The site on this bacterial Rrf2 family transcriptional regulator mixes greasy side chains with charged and polar ones, mostly on helices. A binder has to cover the nonpolar surface without stranding polar groups away from water.

Target sequence: MFSQTFEYALRAVVFLAERPNSRWTANQIAEAVQVPAGYLAKVMQILAKKEIVKSQRGLNGGFSLARNPDELTVYEVLTIVDPLPRIRQCPLNIESHKVNLCALHRKLDTSMEMVEQSLRDTKISELFAGEPIFPQA

Starting binder, an 82-residue helical miniprotein: GDDDDDDDEEIEKKEEKMVEAFDLLAKFAKKLRRRIGKNRFEDVIEFVRFLFRAYAFLANGPDDDDDLDEFLEALRELAESQ

The two are predicted to dock like this:
Amino acid sequence: MFSQTFEYALRAVVFLAERPNSRWTANQIAEAVQVPAGYLAKVMQILAKKEIVKSQRGLNGGFSLARNPDELTVYEVLTIVDPLPRIRQCPLNIESHKVNLCALHRKLDTSMEMVEQSLRDTKISELFAGEPIFPQA
Amino acid sequence: GDDDDDDDEEIEKKEEKMVEAFDLLAKFAKKLRRRIGKNRFEDVIEFVRFLFRAYAFLANGPDDDDDLDEFLEALRELAESQ
Repeated sequence: MFSQTFEYALRAVVFLAERPNSRWTANQIAEAVQVPAGYLAKVMQILAKKEIVKSQRGLNGGFSLARNPDELTVYEVLTIVDPLPRIRQCPLNIESHKVNLCALHRKLDTSMEMVEQSLRDTKISELFAGEPIFPQA
Repeated sequence: GDDDDDDDEEIEKKEEKMVEAFDLLAKFAKKLRRRIGKNRFEDVIEFVRFLFRAYAFLANGPDDDDDLDEFLEALRELAESQ
């Protein structure tokens, strides 16, 4: 379930971005975004290690977003939890293509870069502009 | 020989289909960037699901040609929907 980790991470990030002045436990987030609690706990640990979220222990502890949602991109969340593969040589494995990209491979690489750039341009705050994605707790 | 030429032609056909897949993904991403409103989150999720499947086709290939053709048709519909 490769995209499932990304989906759960994006749900958690959006939930926190919608509530910038609050901290939430992993269980509270999991309930609010409808993710299994054990799975979300693992996702939150990854996000905390990569400094997308921050945690605080104690009575008023929990998780909050560590990044500005107007600056944090979908690409950053995606590549921290599910890195995209890179293609550095022609998939046809033709000898002349091993040193230089063929025209077809160059066209593919161009299209892949356009897709990745679009994700780099998509800010987390753009995902919930207008109306909240998740119900108020 | 001739068998080698046929294999190369099939590989090039597959690569052309993958170029189309990523062109369609780029088109969808453009439309997604232009949308304003409530569905952008779910559209991003769906977009990324297609993107990962396209990368899986690149890395491992489809088990048969029907899988890739079905994927392309679904992606064409996604890229053209509003």

All structures and binding changes here are computed, and none is measured at the bench. Each design adds binder mutations to the best design so far and is compared with it.

## Design 1

What happens with F22->V in helix 1 plus R40->K and F41->M in helix 2?

Prediction: The modelled interaction gets weaker, so the starting binder stays. K40 loses arginine's salt bridge and backbone hydrogen bond to target E126. M41 no longer reaches target L127, and V22 gives up target M112 while picking up K107. Any of these losses could be responsible.

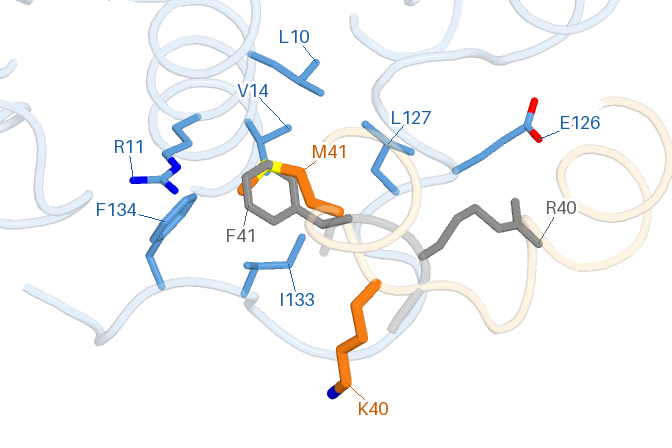
F41->M and R40->K near target L10, E126 and L127, with old side chains gray, new ones orange and target residues blue. Here and below, any dashes link polar atoms that lie close in one sampled model; the discussion ignores those that don't recur across predictions.

## Design 2

How does E15->M in helix 1 fare?

Prediction: Predicted affinity increases, and M15 is carried forward. Glutamate lay against target L92 and L104, whereas methionine rests on L104 and H105. A flexible nonpolar chain probably suits this leucine-rich patch better than a carboxylate, which is costly to remove from water.

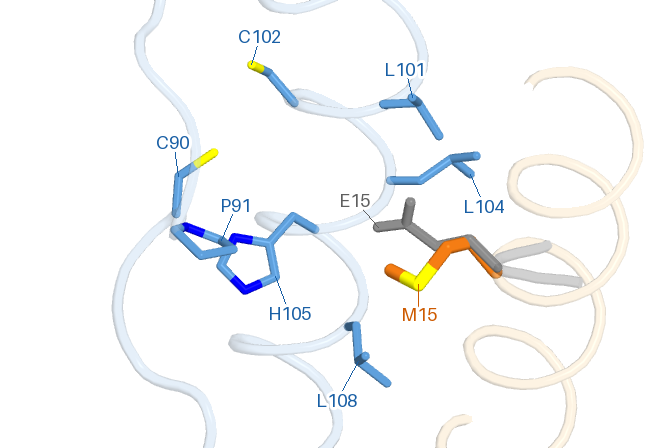
E15->M beside target L104, H105 and L108.

## Design 3

What does V19->I in helix 1 do?

Prediction: Predicted affinity is essentially unchanged, and V19 stays. Both side chains touch target L104, K107 and L108, so the extra carbon finds no new partner.

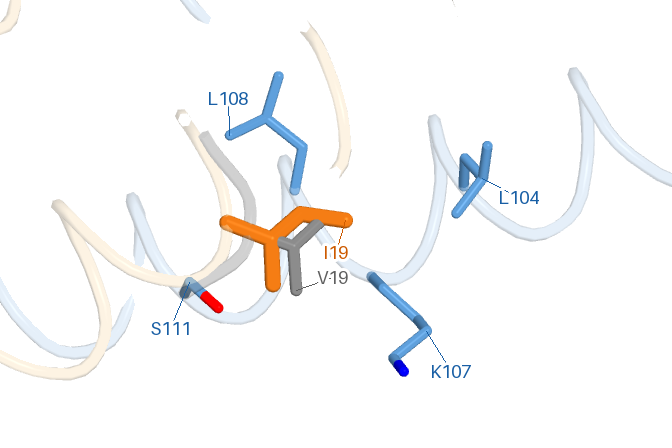
V19->I with target L104, K107 and L108.

## Design 4

What follows from R33->Y in helix 1 with N39->V and F47->M in helix 2?

Prediction: Predicted affinity decreases, and the set is dropped. Y33 still touches target D121 but loses arginine's hydrogen bond to that backbone and its salt bridge to target E126. M47 keeps target L119 but not V115. V39 gains target T122, while binder F41 and V44 lose target L127. No single cause can be isolated.

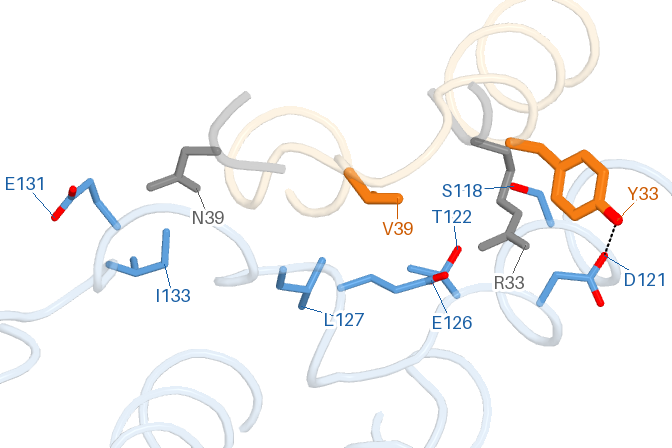
R33->Y and N39->V near target D121, T122 and E126.

## Design 5

How do D8->E in helix 1 and E42->D and L51->R in helix 2 affect the complex?

Prediction: The modelled interaction gets stronger, and all three are kept. Leucine at 51 touched only target V115. Arginine retains that contact, adds target L78 and forms a salt bridge with target E116, pairing a greasy stem with a charged tip. It is the likeliest contributor, though not tested alone: position 8 keeps its salt bridge to target K98, and position 42 has no lasting contact before or after.

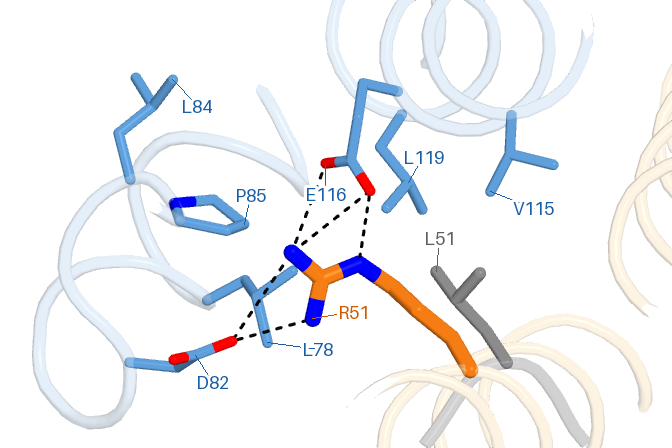
L51->R among target L78, V115 and E116.

## Design 6

What is the effect of E16->S in helix 1 with R51->H and F52->G in helix 2?

Prediction: Predicted affinity decreases sharply, so none is kept. H51 touches target L84 but loses the E116 salt bridge. G52 abandons the ring's contacts with target F2, L78 and D82, and glycine also tends to destabilize helices. S16 only grazes target L104, which glutamate rested against.

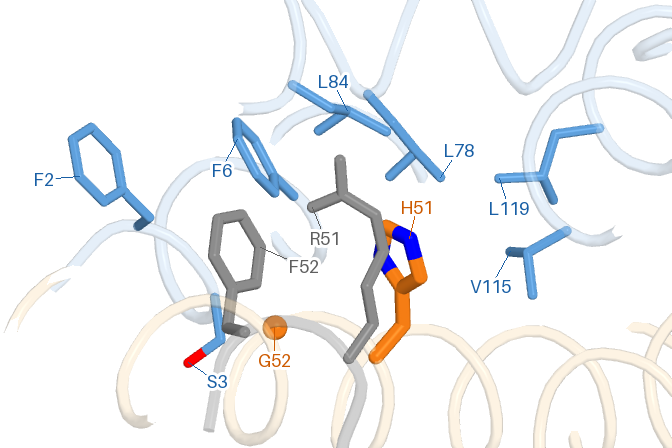
R51->H and F52->G near target F2, L78 and L84.

## Design 7

What comes of A26->V in helix 1 with R49->P and N60->Q in helix 2?

Prediction: The modelled interaction gets much weaker, and the set is discarded. No reliable binding geometry emerges, so new contacts cannot be read. Previously, A26 sat against target M114, R49 paired with target E7, and N60 brushed target P91. Proline cannot make that salt bridge and disrupts helices, but the other mutations may contribute.

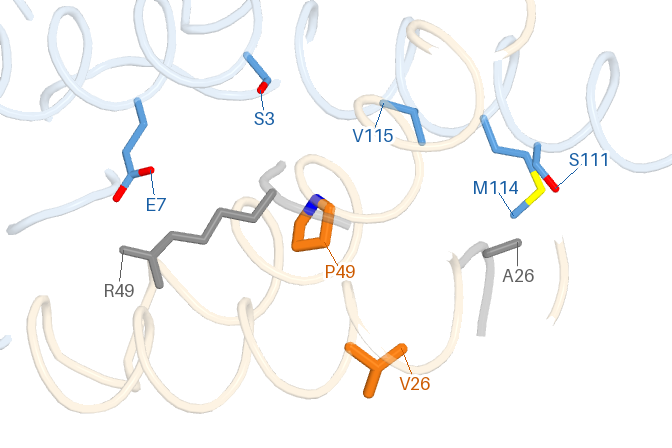
R49->P and A26->V with target E7 and M114.

## Design 8

How does the binder respond to E16->Q in helix 1?

Prediction: The modelled interaction holds about steady, and E16 remains. The similarly sized amide touches target L104 just as glutamate does, suggesting that charge matters little here.

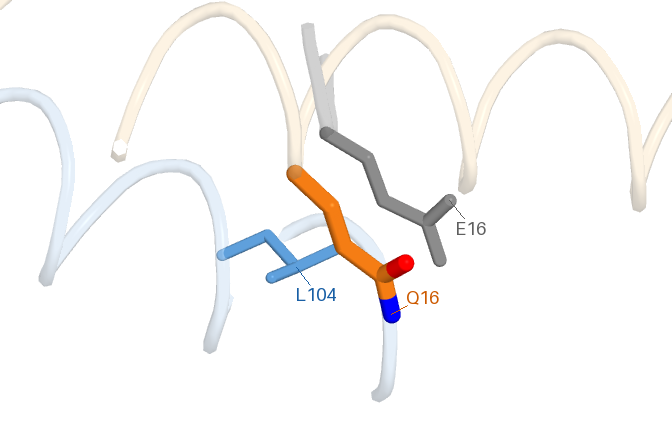
E16->Q next to target L104.

## Design 9

What does R49->V in helix 2 do on its own?

Prediction: Predicted affinity decreases steeply, and R49 stays. The binder no longer settles into a dependable position. Valine cannot reproduce arginine's salt bridge to target E7, so that pairing may be an anchor. Valine's poorer fit in helices could also count, as with proline.

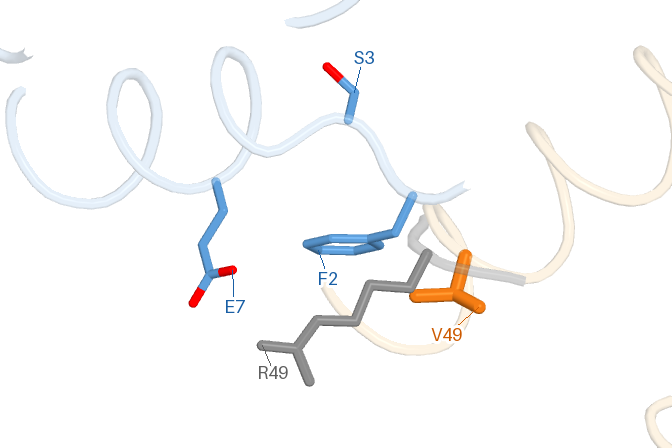
R49->V near target F2, S3 and E7.

## Design 10

What happens with G37->I, in the loop between helices 1 and 2?

Prediction: The modelled interaction gets weaker, so glycine is retained. G37 lightly brushes target residues E126 to A129 and I133. Isoleucine makes no lasting contact, and neighbouring binder K38 loses target I133. The turn may need glycine's small size or backbone freedom.

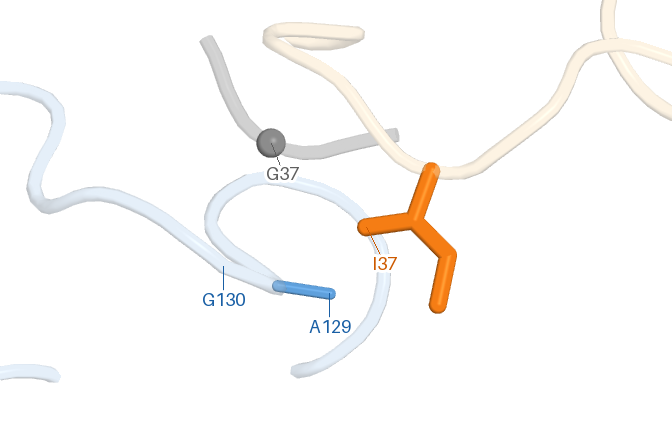
G37->I near target A129 and G130, with the old binder laid onto the new pose.

## Design 11

How do D23->T in helix 1 and R51->F and L58->I in helix 2 fare?

Prediction: Predicted affinity decreases, and all three are set aside. T23 loses the hydrogen bond to target S111. F51 lies against target L84, V115 and L119 but, like leucine and histidine, forms no salt bridge with E116. I58 keeps target M112 while losing C90, L92 and L108. The losses may add up.

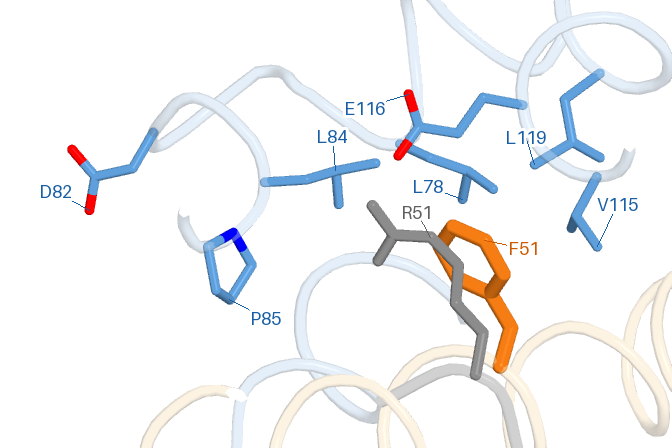
R51->F among target L84, V115, E116 and L119.

## Design 12

What results from I11->K and A26->L in helix 1 plus D67->E in helix 3?

Prediction: The modelled interaction gets far weaker, and nothing is adopted. The complex is too uncertain to assign contacts. Beforehand, I11 touched target I94, A26 touched target M114, and D67 had no steady partner. A charge at a greasy contact or crowding at position 26 could explain the result.

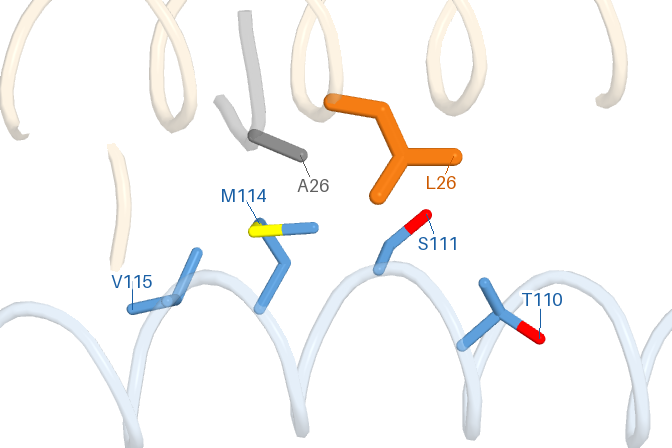
A26->L beside target S111, M114 and V115.

## Design 13

What about E8->L in helix 1 with F52->Y and Y55->A in helix 2?

Prediction: Predicted affinity decreases, leaving the best design so far in place. Y52 gains hydrogen bonds to target D82, although it loses L78. A55 gives up tyrosine's packing against target I87 and M112 and its hydrogen bond to E116, while L8 loses the salt bridge to target K98. These losses may mask any benefit from Y52.

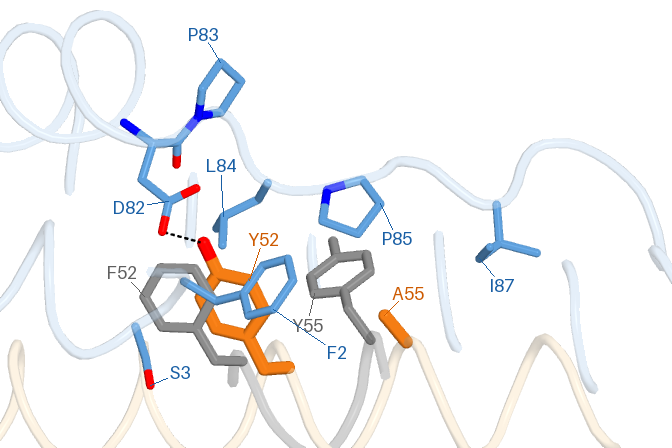
F52->Y and Y55->A near target D82, L84 and I87.

## Design 14

What do R33->K in helix 1 and F47->L and F52->Q in helix 2 bring?

Prediction: The modelled interaction gets stronger, and all three are carried forward. Q52 trades the ring's packing on target F2, S3, L78 and D82 for a hydrogen bond to D82. L47 preserves contact with target V115 and L119, while K33 loses a salt bridge to target D121. Binder L25 and A29 now reach target V115, hinting that helix 1 seats more closely. The credit cannot be divided among the mutations.

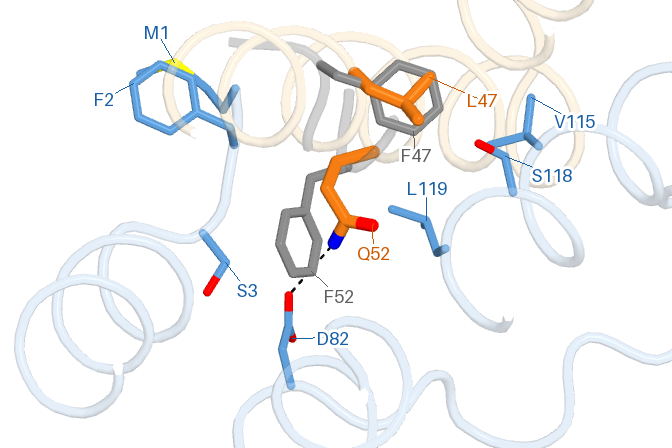
F52->Q and F47->L with target D82, V115 and L119.

## Design 15

How do F41->A, R49->Q and L58->F, all in helix 2, play out?

Prediction: Predicted affinity decreases greatly, and the set is rejected. The binder shifts position. A41 scarcely touches the pocket that phenylalanine filled, lined by target L10, R11, V14, L127, I133 and F134. Q49 reduces the salt bridge with target E7 to a hydrogen bond, and F58 exchanges target P91 for I87 and M112. The emptied pocket and lost charge are both plausible causes.

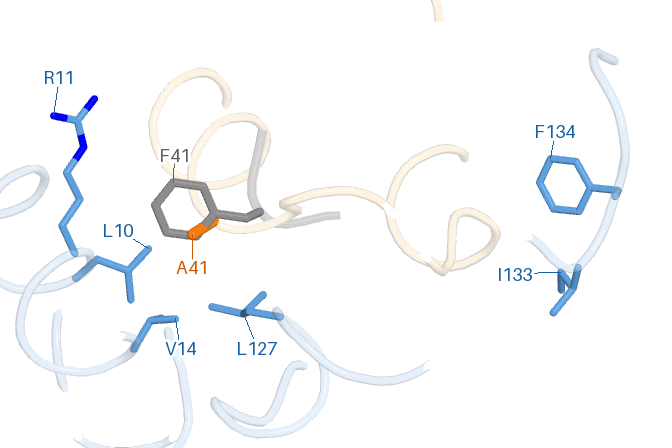
F41->A among target L10, V14, L127 and F134.

## Design 16

What does K30->W in helix 1 change?

Prediction: Predicted affinity stays about level, and K30 is retained. Lysine rests on target M114, whereas tryptophan only skims it, and binder D23 loses its hydrogen bond to target S111. The larger ring apparently finds no pocket.

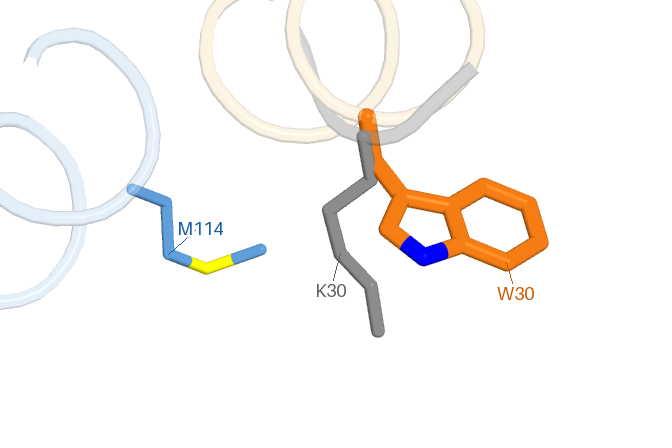
K30->W next to target M114.

## Design 17

What follows from F22->V and A26->F in helix 1 with V44->M in helix 2?

Prediction: The modelled interaction gets much weaker, so none is kept. V22 again loses target M112. F26 keeps target M114 but loses S111, and binder A29 loses its backbone hydrogen bond to target S118. M44 swaps target F6 for L119 and T122. Every larger residue at 26 accompanies a large drop, suggesting limited room, though none is tested alone.

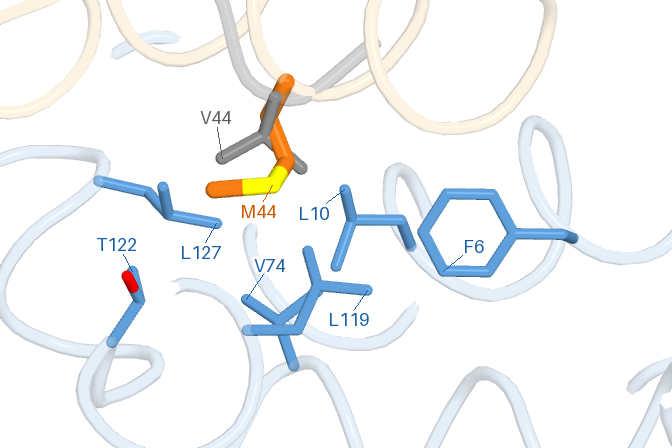
V44->M among target F6, V74, L119 and T122.

## Design 18

What is the effect of Y55->R in helix 2?

Prediction: Predicted affinity decreases, and Y55 stays. Arginine forms a salt bridge with target D82 but surrenders tyrosine's packing on target L84, I87 and M112 and its hydrogen bond to E116. As alanine also hints, this position seems to need the ring's broad surface.

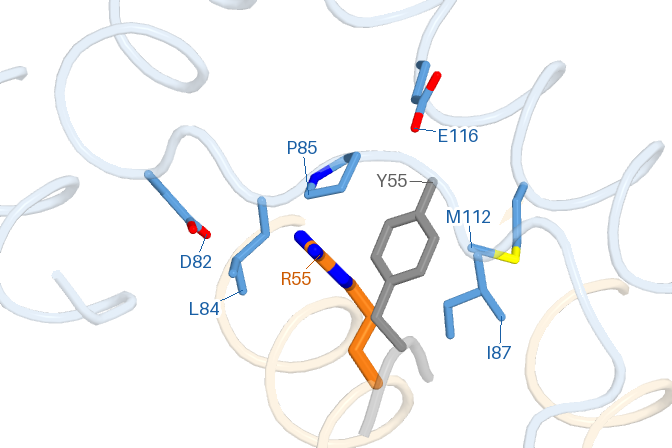
Y55->R near target D82, L84, M112 and E116.

## What this target wants

Design 14 is the best overall, with much higher predicted affinity than the start and a confidently modelled interface. It carries D8->E, E15->M, R33->K, E42->D, F47->L, L51->R and F52->Q.

Final sequence: GDDDDDDEEEIEKKMEKMVEAFDLLAKFAKKLKRRIGKNRFDDVIELVRFRQRAYAFLANGPDDDDDLDEFLEALRELAESQ

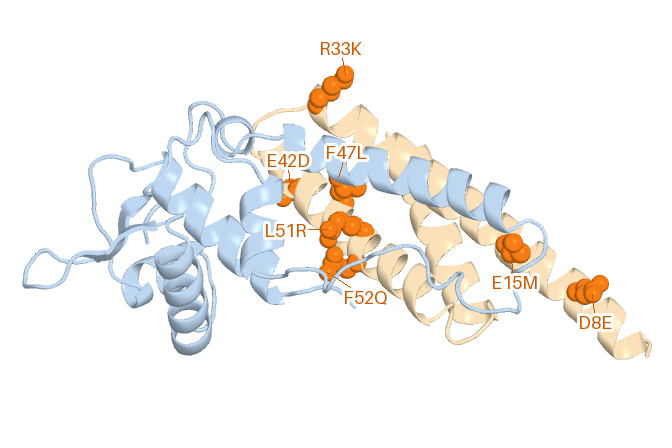
The final complex, with the target pale blue, the binder pale orange and side chains that differ from the start as orange spheres.

The predictions favor two binder helices laying nonpolar side chains along the target: M15 on target L104, F22 on target L108 and M112, F41 in the pocket around target L10 and F134, and Y55 across target L84, I87 and M112. They also favor well-placed polar partners: binder R40, R49 and R51 for target E126, E7 and E116, and binder D23 and Q52 for target S111 and D82.

Single mutations support M15, G37, R49 and Y55 most directly, while the other preferences rest on combined changes. The predictions argue against bulk at binder positions 26 and 37, smaller side chains at 22 and 41, loss of the arginine at 49, and trading the ring at 55 for a charge. Extra size at 19 or 30, or a neutral amide at 16, brings no predicted gain.